The target is a MerR family transcriptional regulator from Desulfovibrionaceae.

Target sequence: MDIKQVVVSAVPARSERISFAQLQELTGLHPTVVGELIELGWITPERTTADAYLFRTSDLYRLRKLERIRRDFELPLLGASIVVDLIERIDYLENKVRELNRLL

Starting minibinder sequence: SKAEMAEPKRRIDELGREHAKTRLGKAAYAFFVTLDDILDKVDNTDDFKELAALTKELRSELEAFKVKHKKILADNRANQ

Predicted starting complex, target first:
Amino acid sequence: MDIKQVVVSAVPARSERISFAQLQELTGLHPTVVGELIELGWITPERTTADAYLFRTSDLYRLRKLERIRRDFELPLLGASIVVDLIERIDYLENKVRELNRLL
Amino acid sequence: SKAEMAEPKRRIDELGREHAKTRLGKAAYAFFVTLDDILDKVDNTDDFKELAALTKELRSELEAFKVKHKKILADNRANQ
Repeated sequence: MDIKQVVVSAVPARSERISFAQLQELTGLHPTVVGELIELGWITPERTTADAYLFRTSDLYRLRKLERIRRDFELPLLGASIVVDLIERIDYLENKVRELNRLL
Repeated sequence: SKAEMAEPKRRIDELGREHAKTRLGKAAYAFFVTLDDILDKVDNTDDFKELAALTKELRSELEAFKVKHKKILADNRANQ
């Protein structure tokens, strides 16, 4: 048995690769903020050259959610990141419960 | 993965040290600790009924936090 494999949360949004400049334009986030999130390991962009980062579309949506949470709850960056992680984990579990319910 | 789960707990602990001085920070910290405790039970259960009950509890706590947090923000802005 492997519940993790069963749930697979196969939301493999195979996304276009987004440059740092496009990400800034699409999110409005200052580069320093994005850099802090990379250092925290909260987002893990791909490197394609010595100094270029490429982000996934899922990174974009995640960052927009973070900024919304930060603004709406007036949380520091660290706190907002925790809230986003928790929301995602709860969403994942709710989907897992629904899927297991359908199998039974 | 386990490594990724350790990161949230580390962030929660750091938040507690840095931001628990205010009413808002204390409420956020208590919420994070509560959810982390429930998530630990989720990680240790193989019982579907328990998993479903814990998941409902998580959602309920999140929604309660949203309401409480916004009320604290409103109170702070009103200078009460």

All structures and binding outcomes here are computed predictions, not measurements.

## Mutant 1: R11N

In the binder's first helix, R11 touches target L78 and I82, hydrogen-bonds to S81 and forms a salt bridge with D85. The predicted binding outlook for R11N is neutral, so the starting sequence remains the working design.

Asparagine keeps only the L78 contact. Since losing the polar interactions makes little difference, they probably add little net stability.

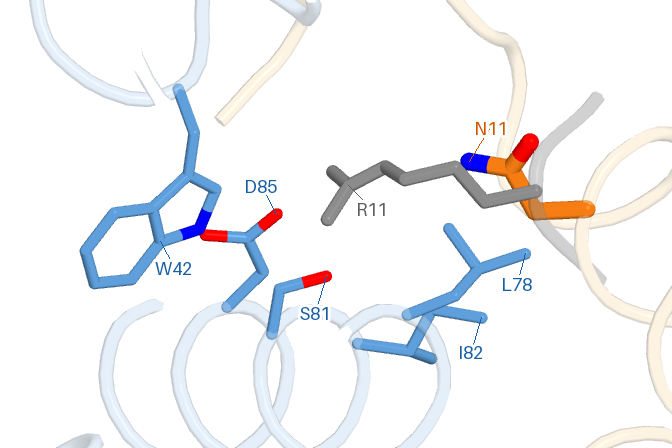
R11N beside target L78, S81, I82 and D85, with the old side chain gray, the new one orange and target residues blue. Throughout, dashed lines are the polar contacts of just the one model drawn; some don't hold up in repeat predictions, and the text doesn't count them.

## Mutant 2: L51F/L58I

Both leucines sit in the binder's third helix, L51 against target K96 and V97, and L58 against I90. In terms of predicted binding, this pair is far inferior to the working design.

F51 adds target L93, I58 still meets I90, and binder T55 gains V97, so the contacts don't explain the drop. The bulkier ring or the differently branched isoleucine may fit poorly.

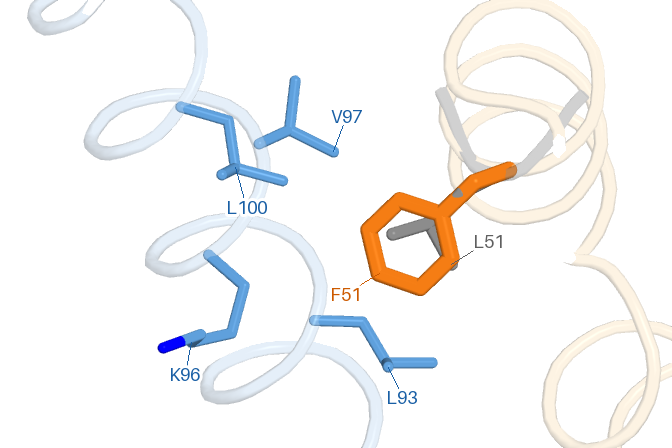
L51F with target L93, K96, V97 and L100.

## Mutant 3: L58F

This time binder L58, the neighbor of target I90, changes alone. Once it becomes phenylalanine, the binder is expected to grip far more loosely than the working design.

The model cannot place this mutant on the target with confidence. A rigid aromatic ring may simply be too large for the space leucine fills.

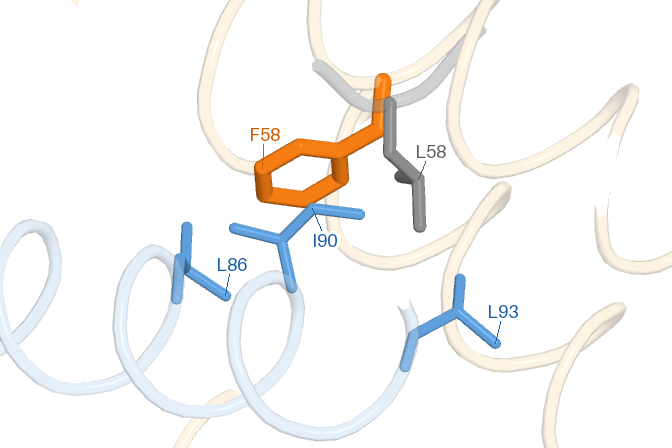
L58F with target L86, I90 and L93.

## Mutant 4: A52G

Binder A52, in the third helix, rests its methyl group on target V97. The computed verdict on A52G is an impaired binder.

Glycine only grazes V97, and binder L51 loses touch with target K96. Removing the methyl probably costs a snug hydrophobic contact, and glycine's flexibility may also loosen the helix.

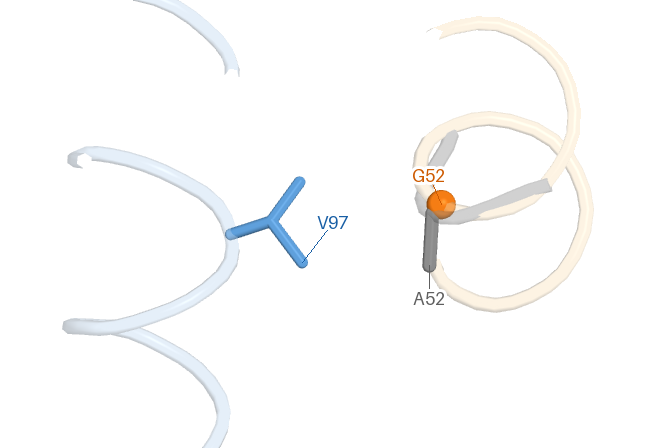
A52G with target V97.

## Mutant 5: L39E/L62V

L39 in the binder's second helix lies against target R89, while L62 in the third meets target I87 and I90. The predicted outlook for this pair is strongly negative.

No reliable bound arrangement emerges. Glutamate could in principle pair with R89, but it also brings charge close to target L86 and L93, and valine may be too short to cover the isoleucines. Either substitution could be responsible.

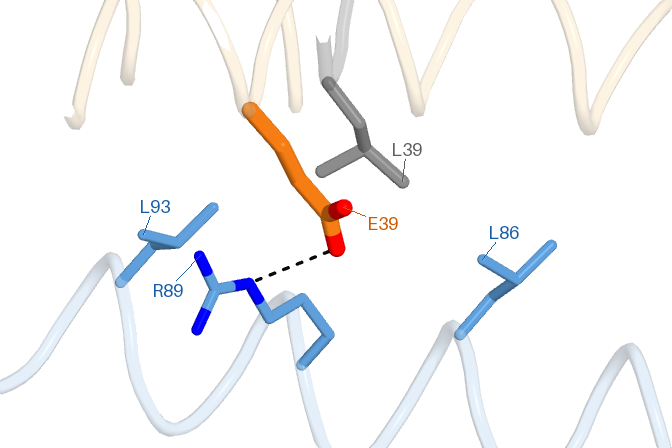
L39E with target L86, R89 and L93.

## Mutant 6: L35M

Binder L35, in the second helix, touches target L86. For modelled binding, L35M is superior to the working design, and it is carried forward.

Methionine keeps L86 and also reaches target I90. Its longer, unbranched side chain likely fills more of this hydrophobic surface while bending to fit its neighbors.

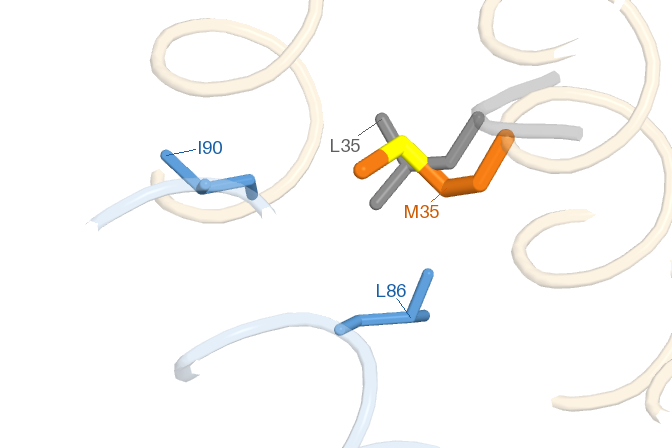
L35M with target L86 and I90.

## Mutant 7: E4Y/L39F

Binder E4 sits in a loop with no lasting target contact, and L39 leans on target R89. With both replaced, the binder is predicted to hold about as tightly as the working design, which stays as it is.

Y4 meets target L40, W42 and D85 and hydrogen-bonds to S81 and D85. F39 spans target L86, R89 and L93, but binder D43 loses its salt bridge to R89. That loss, or the cost of ordering a loop, may offset the added contacts.

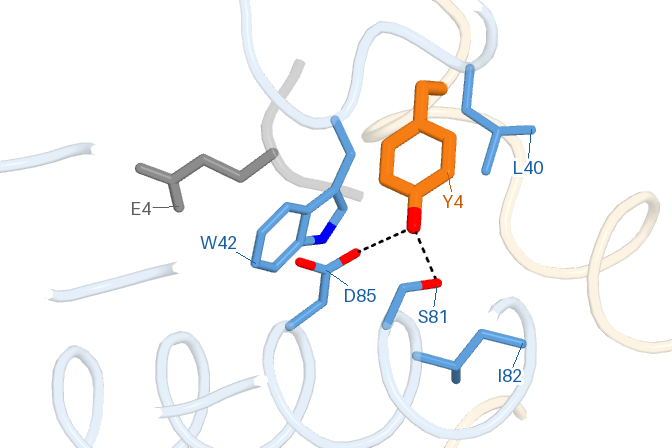
E4Y with target L40, W42, S81 and D85, the old binder overlaid on the new pose.

## Mutant 8: L15F/H69A

L15 in the binder's first helix touches target G79. H69 in the third contacts target F73 and L75 and hydrogen-bonds to the F73 backbone. The predicted verdict is an improved binder, and both substitutions join L35M in the working design.

F15 spreads over target P76, L78 and G79, plausibly because glycine's lack of a side chain leaves room for a ring. A69 gives up the hydrogen bond but still touches F73, and binder L24 now meets target L75. The broader coverage by F15 is an appealing explanation, though neither substitution is tested alone.

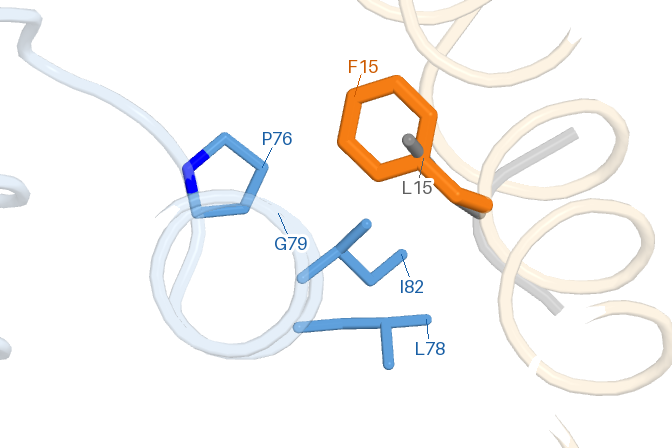
L15F with target P76, L78, G79 and I82.

## Mutant 9: L24M/L73V

Binder L24, in the second helix, contacts target L75, and binder L73, in the third, contacts target F73 and E74. In predicted binding, the mutant is on par with the working design and is not kept.

Both new side chains retain the same partners, suggesting that this end of the interface tolerates modest changes in hydrophobic shape.

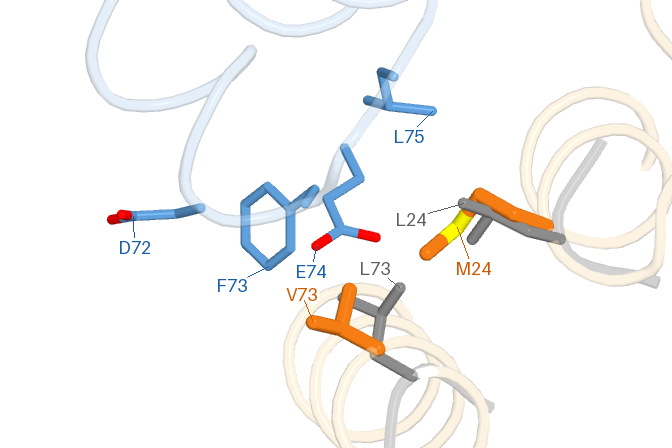
L24M/L73V with target D72, F73, E74 and L75.

## Mutant 10: R11Q/E14R

In the working design, R11 touches target L78 and I82, pairs with D85 and hydrogen-bonds to the L40 backbone. Its first-helix neighbor E14 also touches L78. After both substitutions, the expected grip is about the same, and neither is adopted.

Q11 loses the polar links but keeps L78 and I82, and R14 stays on L78. The hydrocarbon stems of these side chains may matter more than their charges.

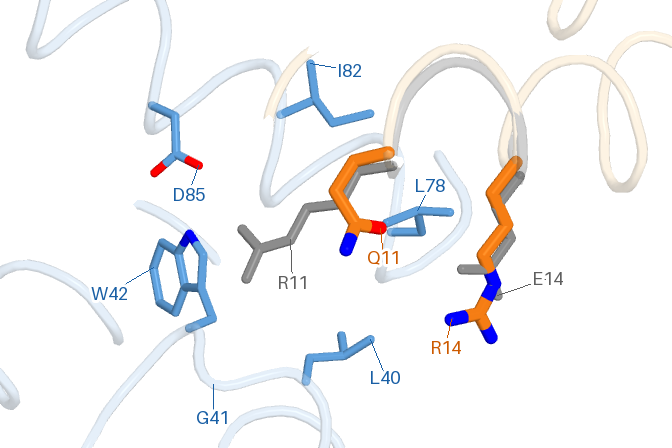
R11Q/E14R with target L40, L78, I82 and D85.

## Mutant 11: K66Y/A69R

K66 and A69, in the binder's third helix, both face target F73. The computed outlook is neutral, leaving the working design unchanged.

Tyrosine and arginine both keep that contact, while binder F65 picks up F73 and binder L24 picks up target E74. There seems to be room for larger residues here, but little reward for them.

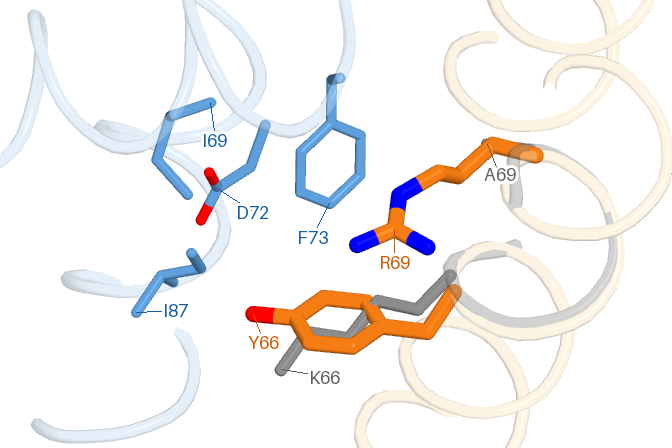
K66Y/A69R with target I69, D72, F73 and I87.

## Mutant 12: F15K/R59Y

Binder F15 covers target P76, L78 and G79. R59, in the third helix, lies along target I90 and forms salt bridges with D91 and E94. As a binder, this mutant is predicted to be far inferior to the working design.

K15 retains only L78, and Y59 just brushes E94. Binder E14 and A52 also lose target L78 and V97, respectively. Giving up both aromatic coverage and charge pairing likely explains the drop, though their shares can't be separated.

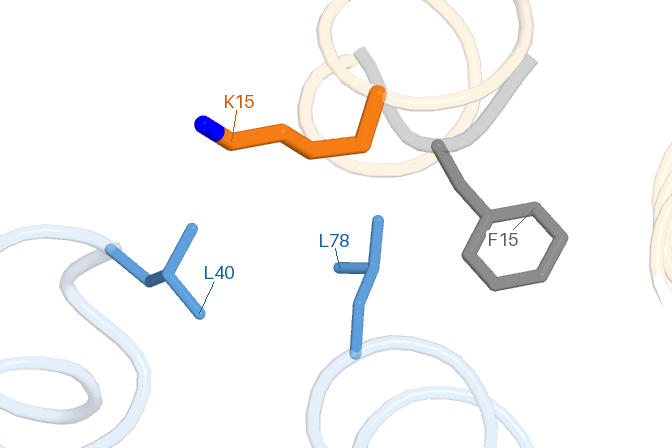
F15K with target L40 and L78, the old binder overlaid on the new pose.

## Mutant 13: D43M/L51K

D43, in the binder's second helix, forms a salt bridge with target R89, and binder L51 sits against target K96 and V97. Once both change, the binder is expected to grip far more loosely.

It settles into a different pose, with M43 skimming target K96 and K51 meeting L104. Mutant 7 loses the same salt bridge without a net penalty, so suspicion falls partly on the new lysine, which K96 could repel. The pair leaves that unproven.

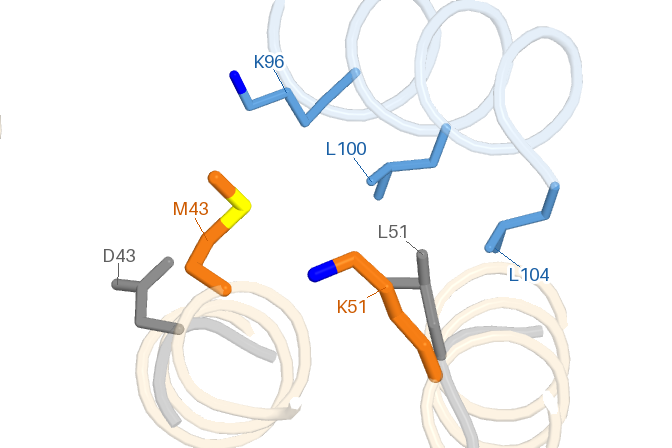
D43M/L51K with target K96, L100 and L104, the old binder overlaid on the new pose.

## Mutant 14: I12V/A69M

Binder I12, in the first helix, now makes only glancing contact with target I82, and binder A69 touches target F73. The modelled verdict is an equivalent binder, so the working design stands.

V12 sits against I82, M69 reaches F73 and L75, and binder F65 gains target V83. Binder L24 loses L75, however, so the packing may be more rearranged than improved.

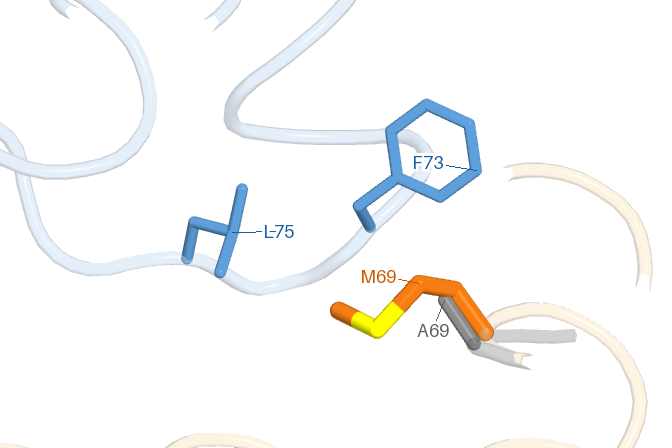
A69M with target F73 and L75.

## Mutant 15: R11Q/L24I

Binder R11, with its polar links to target L40 and D85, changes again, now alongside binder L24, which touches target L75. The predicted outlook is neutral, and neither substitution is kept.

Q11 again holds only target L78 and I82, while I24 lightly brushes target F73, E74 and L75. Apparently neither arginine's polar bonds nor close contact at position 24 is essential.

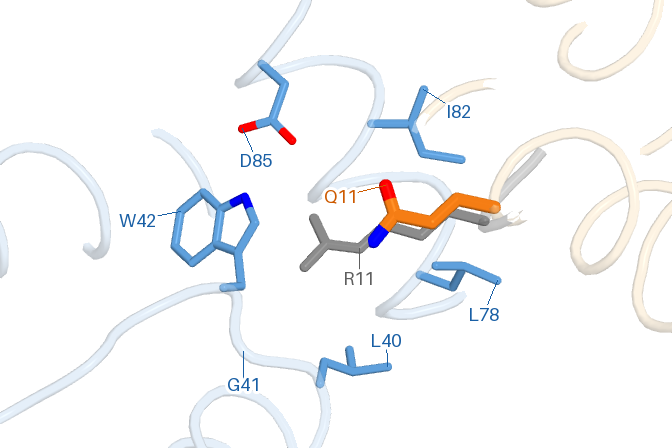
R11Q with target L40, L78, I82 and D85.

## Mutant 16: F32Y/L62Y

F32, in the binder's second helix, nestles among target G79, I82, V83 and L86, while binder L62 meets I87 and I90. In computed binding, the double tyrosine mutant is on par with the working design and does not replace it.

Y32 loses L86 but hydrogen-bonds to the G79 backbone, possibly an even trade. Y62 keeps both isoleucines, and binder F65 gains target F73. Position 62 seems to have room for a ring that position 58 lacks.

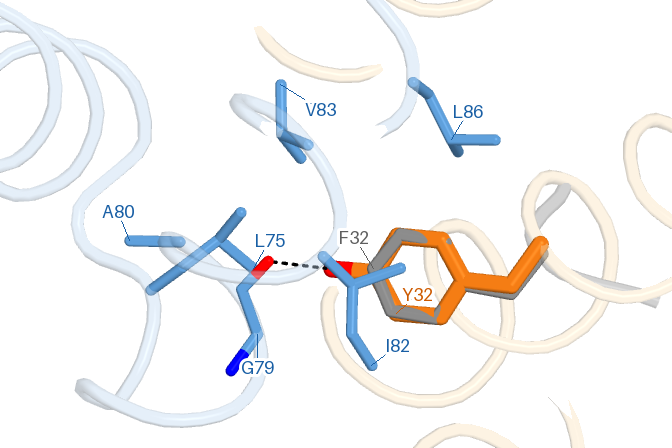
F32Y with target G79, I82, V83 and L86.

## Mutant 17: L51P

Binder L51, beside target K96 and V97, now changes alone. With proline there, the predicted grip is about as tight as before, and the working design is retained.

P51 makes no consistent target contact, so leucine's contacts look dispensable. Proline usually disrupts helices, but may be tolerated this near the start of one. The losses in mutants 2 and 13 therefore probably reflect the incoming residue or its partner substitution more than the missing leucine.

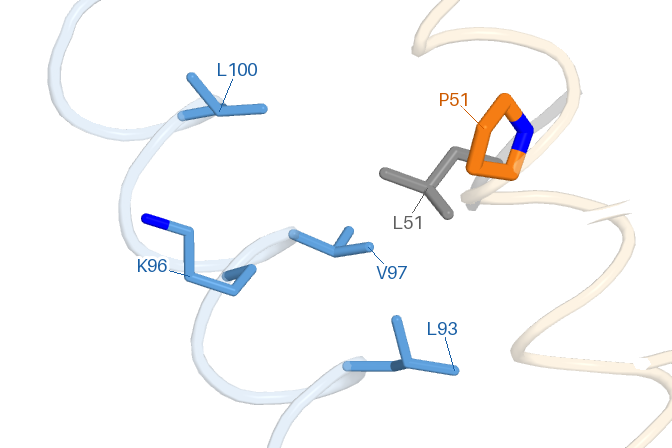
L51P with target L93, K96, V97 and L100.

## The overall best design

The best design is mutant 8, which carries L15F/L35M/H69A. It is predicted to bind far better than the start, with a confidently modelled interface.

Final sequence: SKAEMAEPKRRIDEFGREHAKTRLGKAAYAFFVTMDDILDKVDNTDDFKELAALTKELRSELEAFKVKAKKILADNRANQ

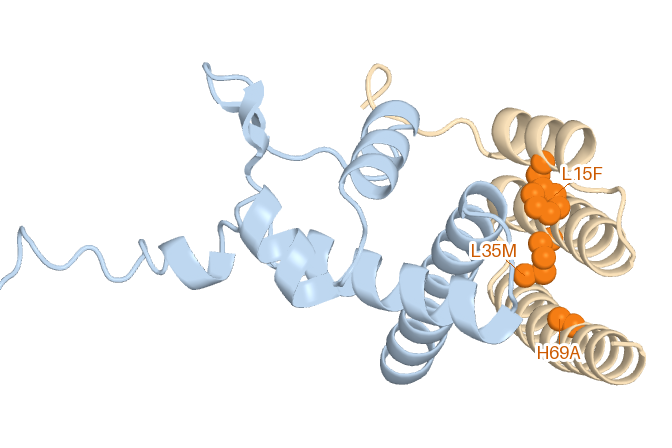
The final complex, with the target pale blue, the binder pale orange and the L15F/L35M/H69A side chains as orange spheres.

## What this target wants

The predictions favor well-fitted hydrophobic coverage from the target's P76 loop along the helix bearing I82, L86, I90 and V97. On the binder, that means an aromatic ring at 15, phenylalanine or tyrosine at 32, flexible methionine at 35, alanine over glycine at 52, leucine at 58 and a sizeable hydrophobic side chain at 39 and 62. Binder R59 complements target D91 and E94. Only the preferences at 35, 52 and 58 rest on single substitutions.

Binder positions 11, 14, 24, 66, 69 and 73 look more forgiving, and extra contacts alone do not ensure better predicted binding. The models argue against a ring at 58 or glycine at 52. Less directly, they also caution against putting charge at 15, 39 or 51, shortening 62, or giving up the salt bridges at 59.